Client: The target is UPF0102 protein SAMN05216203_2592, from Gammaproteobacteria: MDAREGSQRKPAQGPTSKAVGNHAEAVAARYLQSKGVTITDRNVYSRGGEIDLIGRDGDTLVFFEVRFRKSGSLTDGAESIGWRKQQRLLRAATYYLHRHQLWNCNCRIDVIAIAPGDTSKYRVRWIRNAIQATT

The starting minibinder is: NELEELKEELKQLRLRAILLEGYMEYLRDKRRRLRKRRRSSSEGDEEEEERLEKKIREYSEMIQEIMKRIKRLEEILEEFEEEEEGNEKQ

Structure prediction before any mutation:
């Protein structure tokens, strides 16, 4: 039970999850640019979290979470962000605003949900204000 | 539509308030750690604590201004919703 050769050296990620993540982010970036968003940063690592894409939608600074669904099913609430992921996004956004001194900037956290569609297309859904304070 | 624009502004202000409170908690935590180090009082430590206290005050004022704006928007939106409910009841 103490052997370590080859069995646990690659738990951080499988090739499919990293390759899928990089591809989905590229699809999301192209989609957002076609909608007039200026992408300013990608794969920003901050203390306690990572932000997939950051851009400007008009005067609003937007932090984007990119989600990819392997099955193409969007019927089970796949666009929602779990509580732990929301906290990581909030922390990452906080440190980004600190680092760039952007506290007076209007900001939003959005989700870009991507799923396989027809043969050569992806279905993309832009969910604005995916993380909101309760009223 | 003006109502929807006000609702959007409120969402963005609420998010900004949450993010600022998160940074304020980081600053308060940093202050706690600095105060524990005070046993070796030096000019560098005193200047660092003073700079940190100034930053905490600055961000507290910013949070206060945002919360005032939020409350004002909530009151405005409440008036719109009361007017719409009154009109639809008739």
């Amino acid at each position: 039970m103490d052997a370590r050769e080859g069995s646990q050296r690659k738990p951080a990620q499988g090739p499919t999850s990293k390759a899928v993540g990089n591809h989905a982010e590229a699809v999301a970036a192209r989609y957002l640019q076609s909608k007039g968003v200026t992408i300013t940063d990608r794969n920003v690592y901050s203390r306690g979290g990572e932000i997939d894409l950051i851009g400007r939608d008009g005067d609003t600074l937007v932090f984007f979470e990119v989600r990819f669904r392997k099955s193409g099913s969007l019927t089970d609430g796949a666009e929602s962000i779990g509580w732990r992921k929301q906290q990581r996004l909030l922390r990452a956004a906080t440190y980004y605003l600190h680092r760039h001194q952007l506290w007076n900037c209007n900001c939003r956290i959005d989700v870009i949900a991507i799923a396989p569609g027809d043969t050569s297309k992806y279905r993309v859904r832009w969910i604005r204000n995916a993380i909101q304070a309760t009223t | 539509n003006e109502l929807e624009e006000l609702k959007e502004e409120l969402k963005q202000l609420r998010l900004r308030a949450i993010l600022l409170e998160g940074y304020m908690e980081y600053l308060r935590d940093k202050r706690r750690r600095l105060r524990k180090r005070r046993r070796s009082s030096s000019e560098g430590d005193e200047e660092e604590e003073e700079r940190l206290e100034k930053k905490i005050r600055e961000y507290s004022e910013m949070i206060q201004e945002i919360m005032k704006r939020i409350k004002r928007l909530e009151e405005i939106l409440e008036e719109f919703e009361e007017e719409e409910e009154g009109n639809e009841k008739q």

Consultant: All structures here, and all gains or losses in binding, are computed rather than measured.

Client: Round one makes Lys11Tyr, Arg16Asn, Ile18Phe and Leu19Tyr in the binder's first helix. On the target, Lys11 touches Asn129 and Gln132, Arg16 hydrogen-bonds to Asn106 and the Asn104 backbone, Ile18 meets Leu90 and Ala133, and Leu19 contacts Leu90, Ala93, Thr94 and Leu97. Is the effect on affinity positive, negative or null?

Consultant: Strongly negative, by prediction, with no reliable binding pose. Three new rings may crowd the interface, but no single substitution can be blamed. The starting design remains our template, the best so far.

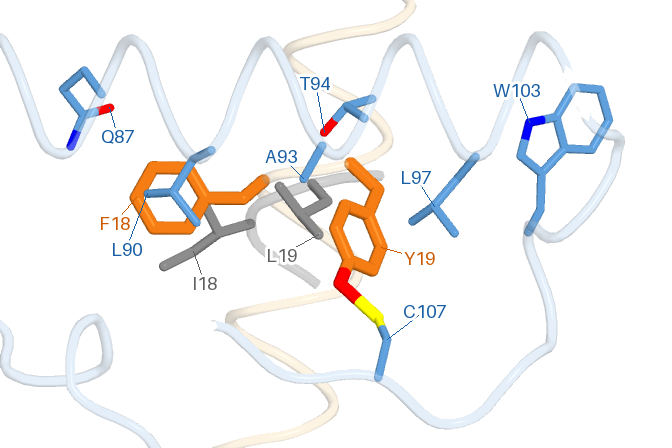
Leu19Tyr and Ile18Phe near target Leu90, Thr94 and Leu97, with old side chains gray, new ones orange and target residues blue. Throughout, dashed lines are the polar contacts of just the one model drawn; the text follows the consensus of the predictions, so the two can differ.

Client: Tyr59, in the binder's second helix, rests against target Trp103 and hydrogen-bonds to it. What does Tyr59Met do to the strength of the complex?

Consultant: Nothing notable is predicted, so the template keeps Tyr59. Methionine loses the hydrogen bond but still lies against Trp103, suggesting that nonpolar contact is enough here.

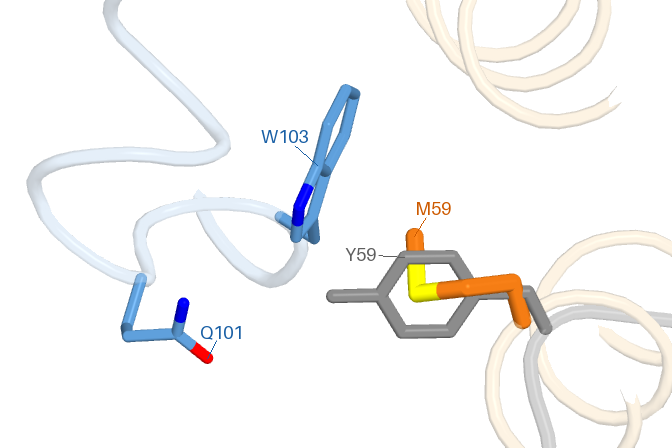
Tyr59Met beside target Gln101 and Trp103.

Client: Would you expect Gln12Asn, Leu20Gln, Tyr23Glu and Tyr26Phe to destabilise the complex? In the first helix, Leu20 touches target Trp103, while Tyr23 contacts Thr94, His98 and Trp103 and hydrogen-bonds to His98. Gln12 grazes the target around Cys107, and Tyr26 brushes Arg47.

Consultant: Yes, it is likely severely destabilised, and no dependable pose emerges. Putting polar groups in place of the leucine and ring beside Trp103 is a plausible cause, though untested alone.

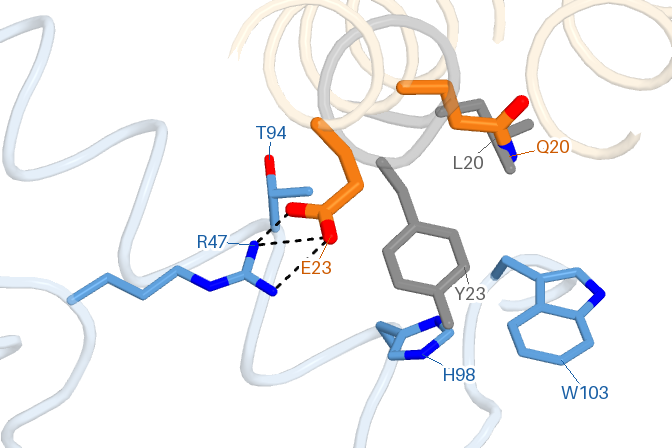
Tyr23Glu and Leu20Gln near target Thr94, His98 and Trp103.

Client: Is Leu19Ser alone harmful or helpful? The leucine sits among target Leu90, Ala93, Thr94 and Leu97.

Consultant: Very harmful in the prediction, which cannot place the binder with confidence. Small, polar serine probably leaves this largely hydrophobic patch on the target's helix unfilled.

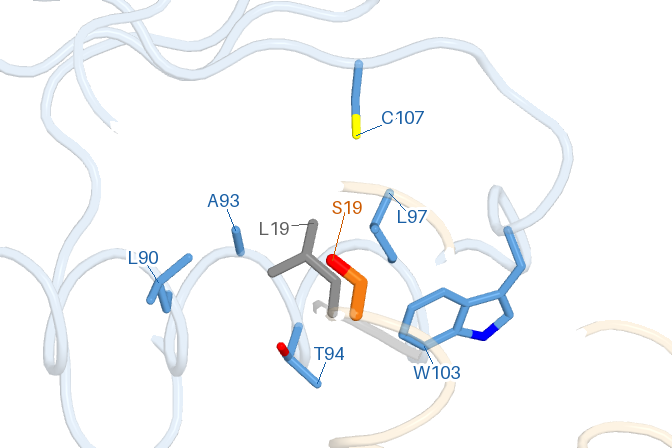
Leu19Ser, overlaid on the template's pose, among target Leu90, Ala93, Thr94 and Leu97.

Client: Suppose Glu8Leu, Gln12Ser, Arg16Tyr and Tyr23Leu were introduced. Glu8, early in the first helix, hydrogen-bonds to target Asn129, as Arg16 does to Asn104 and Asn106, and Tyr23 to His98. Gln12 is peripheral. What would happen to binding?

Consultant: It would probably weaken sharply, with no trustworthy pose. Several hydrogen-bonding groups and the ring at 23 are replaced together, so their effects cannot be separated.

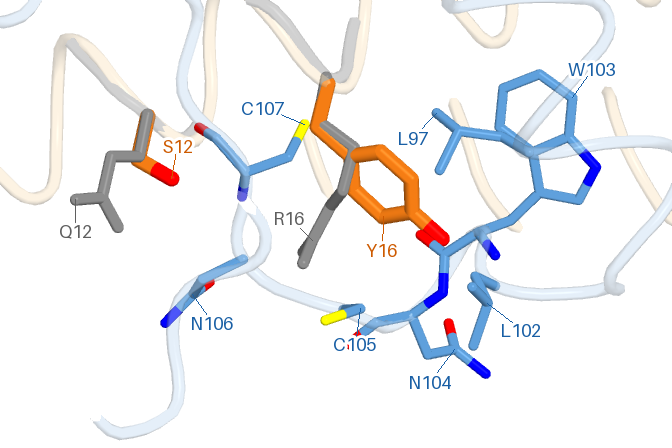
Arg16Tyr and Gln12Ser, overlaid on the template's pose, near target Asn104, Asn106 and Cys107.

Client: Next come Lys11Phe, Gln12Leu, Arg14Lys and Ile18Phe. Lys11 lies against target Asn129 and Gln132, and Ile18 against Leu90 and Ala133. Gln12 only skims Cys107 and its surroundings, and Arg14 skims Ala133. Which way does affinity move?

Consultant: Far down, in the model, and the pose is uncertain. As in round one, positions 11 and 18 both turn aromatic, hinting that rings fit poorly at one or both.

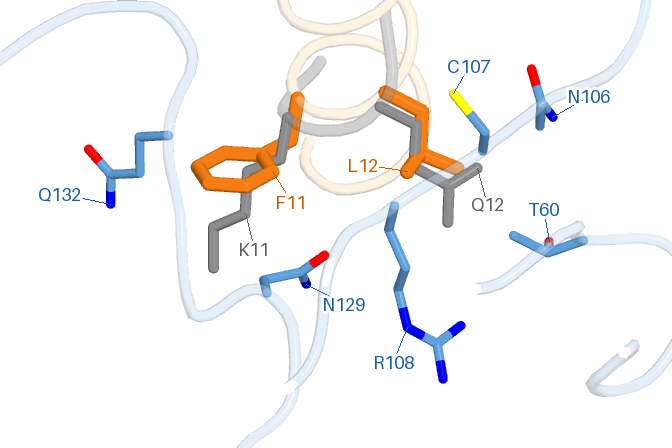
Gln12Leu and Lys11Phe near target Arg108, Asn129 and Gln132.

Client: What do Arg16Gln, Gly22Leu, Tyr23Phe and Glu74Lys do to the complex's strength? Arg16 bonds to the target's Asn104 and Asn106, Gly22 hardly reaches Thr94, and Tyr23 meets Thr94, His98 and Trp103. Glu74, in the second helix, has no lasting target contact.

Consultant: They are predicted to strengthen it, and all four enter the template. Leu22 now reaches target Leu90, Phe23 holds His98 and Trp103 without the hydroxyl bond, and Gln16 hydrogen-bonds to the Trp103 backbone. Binder Leu19 also gains Trp103, while Lys74 stays clear. Replacing glycine plausibly adds hydrophobic contact and steadies the helix, but the credit belongs to the group.

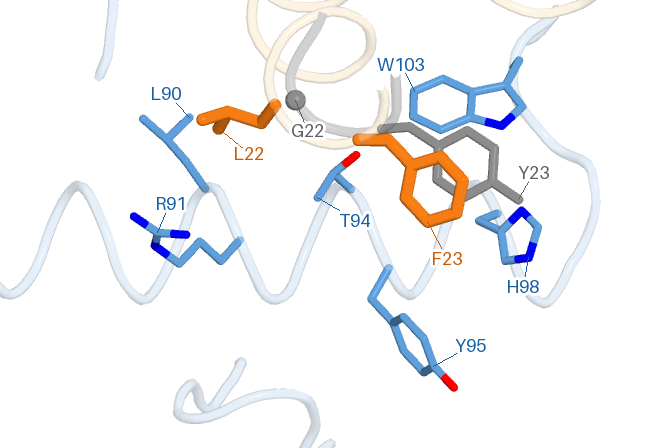
Tyr23Phe and Gly22Leu near target Leu90, His98 and Trp103.

Client: Would Arg14Ile, Leu15Tyr, Leu22Ile and Tyr59Gln destabilise this complex? Arg14 now contacts target Ala133 and bonds to the Thr135 backbone. Leu15 lies on the target strand at Cys107, Arg108 and Ile109, Leu22 touches Leu90, and Tyr59 rests on Trp103, bonding to it and His98.

Consultant: Yes, likely by a wide margin, leaving no convincing pose. Tyrosine may be too bulky for the strand site, though any of the four could contribute.

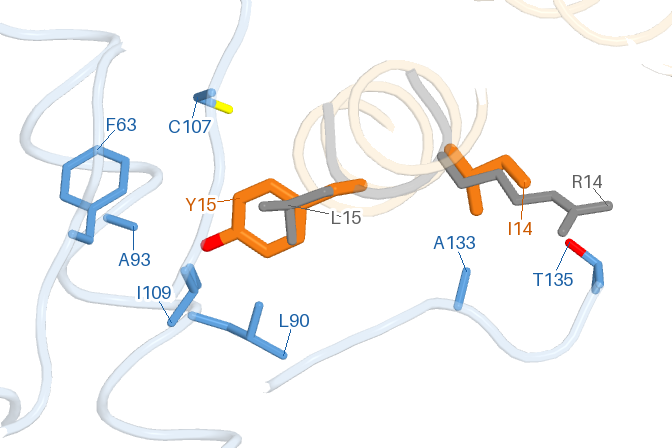
Leu15Tyr and Arg14Ile, overlaid on the template's pose, near target Cys107, Ile109 and Ala133.

Client: Is Tyr59Met harmful or helpful on the current template, where the tyrosine leans on target Trp103 and hydrogen-bonds to it and His98?

Consultant: Helpful, the prediction says, and Met59 is carried forward. It keeps the Trp103 contact without either bond, and binder Phe23 gains target Thr94. Binder Leu19 loses Trp103 and a backbone bond to Thr94, and Tyr26 eases off Arg47. Since this substitution was neutral earlier, its value seems to depend on context; perhaps flexible methionine lets the new neighbours settle.

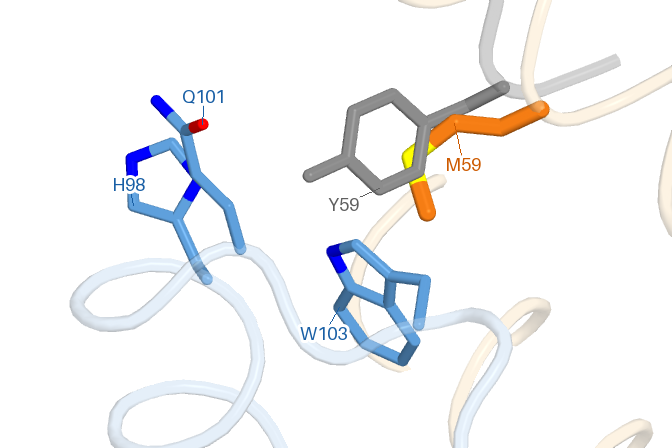
Tyr59Met beside target His98, Gln101 and Trp103.

Client: Suppose we introduce Lys11Ala, Arg14Gln, Leu20Ala and Glu46Lys. Lys11 touches target Asn129 and Gln132, Arg14 touches Ala133, and Leu20 touches Trp103. Glu46, in the second helix, has no regular partner on the target. How would binding respond?

Consultant: It would probably weaken, so the template stands. Ala11 loses its contacts, Gln14 and Ala20 keep their partners, and Lys46 finds none. Binder Gln16 gains a bond to the target's Cys105 backbone, and Leu19's backbone bonds to Thr94 again. Those gains apparently fail to offset the rest, perhaps because alanines cover less surface.

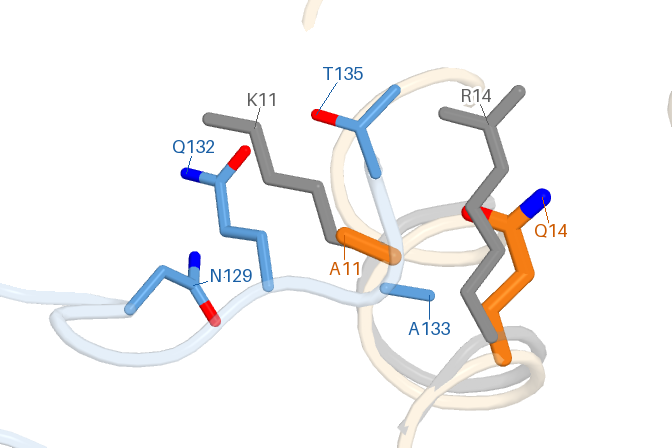
Lys11Ala and Arg14Gln near target Asn129, Gln132 and Ala133.

Client: Binder Tyr26 just brushes target Arg47. Is the effect of Tyr26Lys on affinity positive, negative or null?

Consultant: Negative, as computed, and Tyr26 stays. Lysine only grazes target Tyr95. Such faint contacts explain little, although a positive charge may be unwelcome near the target's Arg47.

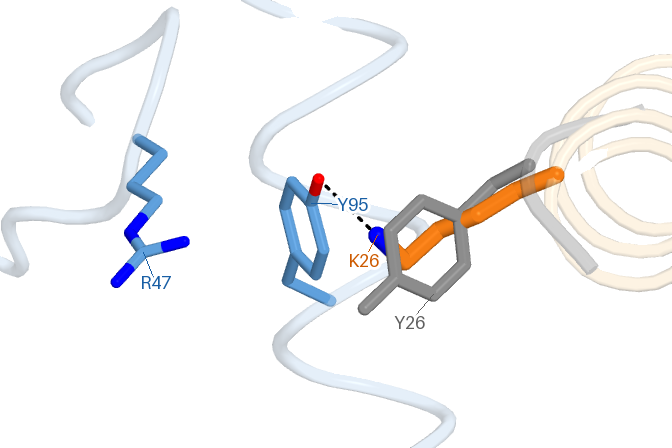
Tyr26Lys near target Arg47 and Tyr95.

Client: What does Leu19Thr do to the strength of the complex? Leu19 still sits against target Leu90, Ala93, Thr94 and Leu97.

Consultant: It is predicted to weaken it greatly, with no settled pose. Like serine, threonine is shorter and more polar than leucine, so this site appears to need leucine's hydrophobic reach.

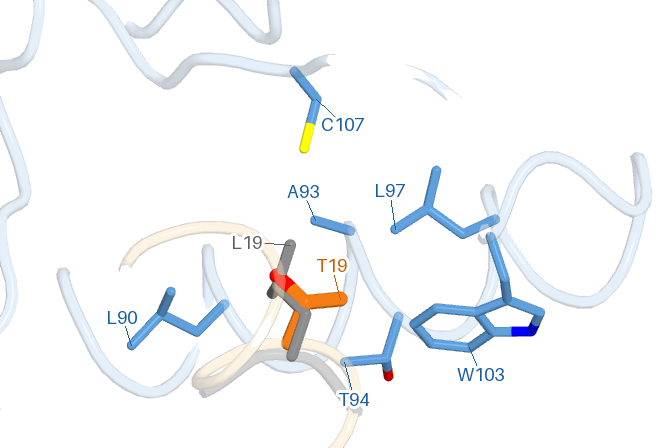
Leu19Thr, overlaid on the template's pose, among target Leu90, Ala93, Thr94 and Leu97.

Client: Would you expect Leu15Met to destabilise the complex, given that Leu15 covers target Cys107, Arg108 and Ile109?

Consultant: No, stability likely stays about the same, and the template retains leucine. Methionine keeps Cys107 and Ile109 and trades Arg108 for Leu90 and Ile131, while binder Gln12 meets target Asn106. A flexible hydrophobic chain of similar size seems an even exchange.

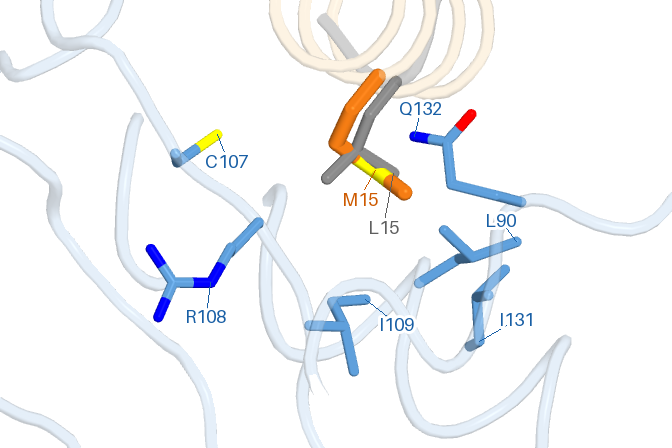
Leu15Met near target Leu90, Cys107, Ile109 and Ile131.

Client: Binder Phe23 lies against target Thr94, His98 and Trp103. Is Phe23Ile harmful or helpful?

Consultant: It is predicted to be very harmful, and the binder has no reliable placement. Hydrophobicity alone seems insufficient: a flat ring, whether tyrosine or phenylalanine, probably fits against His98 and Trp103 in a way that branched isoleucine cannot.

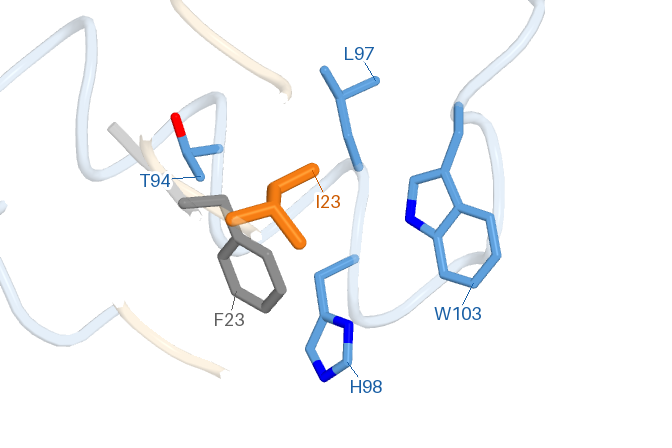
Phe23Ile near target Thr94, His98 and Trp103.

Client: Suppose Leu15Phe replaced the leucine on target Cys107, Arg108 and Ile109. What would happen to binding?

Consultant: It would probably weaken, so Leu15 remains. Phenylalanine keeps those partners and adds Leu90, and binder Gln12 touches and hydrogen-bonds to target Asn106. The contacts do not explain the decline; a rigid ring may strain a site that accepts leucine and methionine.

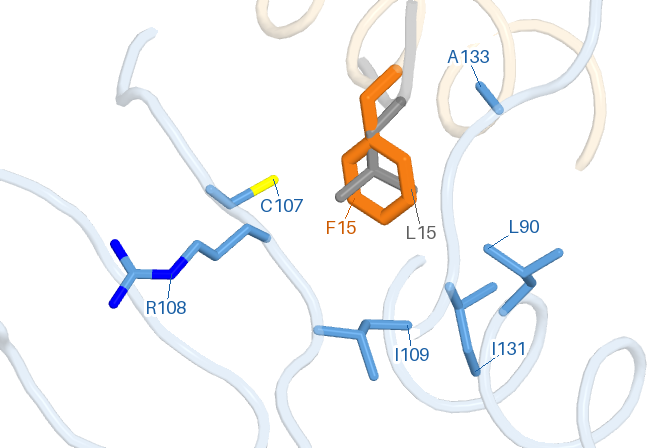
Leu15Phe near target Leu90, Cys107, Arg108 and Ile109.

Client: Consider Glu8Lys, Leu15Tyr, Phe23Leu and Met62Arg. Glu8 bonds to target Asn129, Leu15 covers the Cys107 strand, and Phe23 meets Thr94, His98 and Trp103. Met62, in the second helix, also touches Trp103. Is the effect on affinity positive, negative or null?

Consultant: The predicted effect is heavily negative, without a credible pose. Adding a ring at 15 and removing one at 23 both echo unfavourable single substitutions, and the charge changes may add to that.

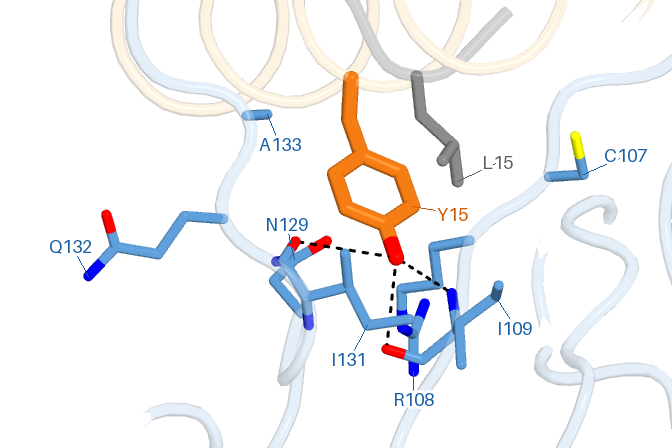
Leu15Tyr near target Cys107, Arg108 and Ile109.

Client: What do Gln12Gly, Arg14Gln, Tyr26Ile and Arg69Lys do to the complex's strength? Gln12 skims target Thr60, Asn106 and Cys107, Arg14 touches Ala133, and Tyr26 brushes Arg47. Arg69, in the second helix, makes no persistent target contact.

Consultant: They strengthen it in the prediction, and all four join the template. Ile26 nestles against target Arg91 and Tyr95, and binder Leu19 regains its backbone bond to Thr94. Gln14 keeps Ala133, Gly12 just grazes Cys107, and Lys69 remains uninvolved. Isoleucine plausibly extends the nonpolar contact along the target's helix, though no variant isolates it.

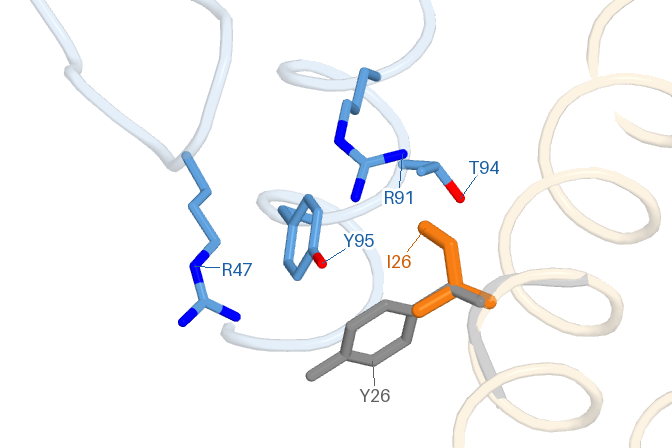
Tyr26Ile near target Arg47, Arg91 and Tyr95.

Client: Would Glu8Arg, Leu19Tyr, Leu22Ile and Phe23Met destabilise the complex? Glu8 bonds to target Asn129, and Leu19 fills the patch between Leu90 and Leu97. Leu22 now touches Leu90, Arg91 and Thr94, and Phe23 touches Thr94, Tyr95, His98 and Trp103.

Consultant: Yes, it is likely badly destabilised, with no clear pose. Positions 19 and 23 have each proved sensitive alone, so reshaping them is a reasonable suspect.

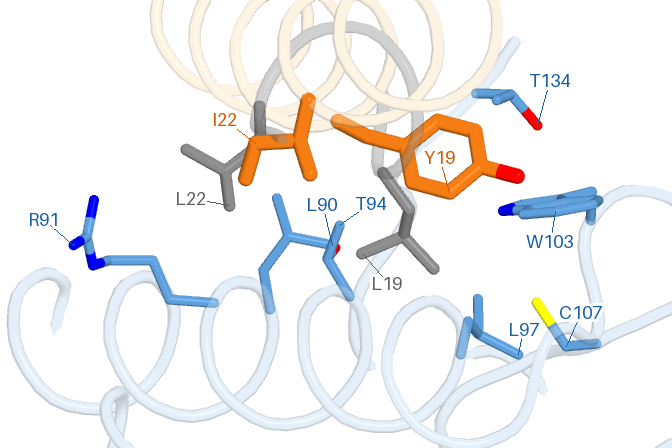
Leu19Tyr and Leu22Ile near target Leu90, Thr94 and Leu97.

Client: Are Lys11Arg, Leu15Val, Ile26Val and Met62Arg harmful or helpful? On the target, Lys11 contacts Asn129 and Gln132, Leu15 the Cys107 strand, Ile26 Arg91 and Tyr95, and Met62 Trp103.

Consultant: Very harmful, by prediction, and no pose is convincing. The shorter valines may leave gaps, and arginine brings charge beside Trp103, but the causes are entangled.

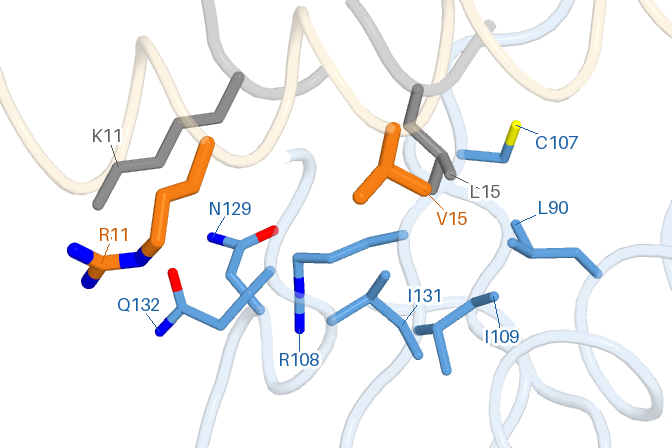
Leu15Val and Lys11Arg near target Cys107, Ile109, Asn129 and Gln132.

Client: Which design comes out best overall?

Consultant: The template from round seventeen, which has a confidently modelled interface and is predicted to bind far better than the start. It carries Gln12Gly, Arg14Gln, Arg16Gln, Gly22Leu, Tyr23Phe, Tyr26Ile, Tyr59Met, Arg69Lys and Glu74Lys: NELEELKEELKGLQLQAILLELFMEILRDKRRRLRKRRRSSSEGDEEEEERLEKKIREMSEMIQEIMKKIKRLKEILEEFEEEEEGNEKQ

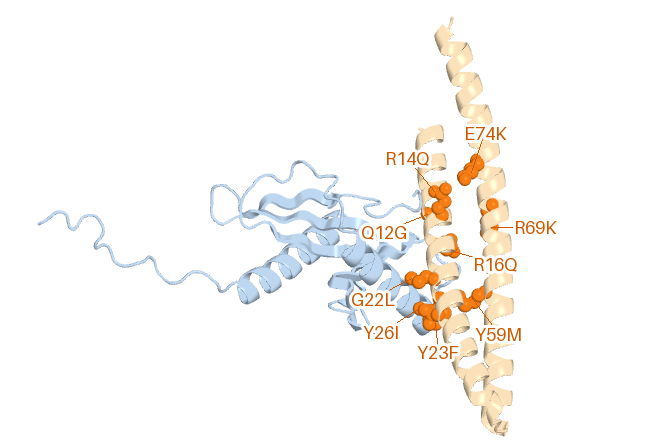
The final complex, with the target pale blue, the binder pale orange and side chains that differ from the start as orange spheres.

Client: So what does this target want from a binder?

Consultant: The predictions favor a hydrophobic face on the first helix with closely matched shapes. The clearest preferences are leucine at binder position 19, against target Leu90, Ala93, Thr94 and Leu97; an aromatic ring at 23, against His98 and Trp103; and leucine or methionine at 15, on Cys107 and Ile109.

Around that core, they favor binder Met59 beside target Trp103, which Leu20 and Met62 also flank. Leu22 and Ile26 extend the binder's face along the target's helix, though their support comes from grouped substitutions. The best design also keeps Ile18 on target Leu90 and Ala133, with polar Glu8, Lys11, Gln14 and Gln16 meeting the target's loops.

The predictions argue against small polar residues at 19, isoleucine at 23, phenylalanine at 15 and lysine at 26. Less certainly, they discourage rings at 11, 18 and 19, and arginine at 62. Fit appears to matter more than extra contacts or hydrogen bonds.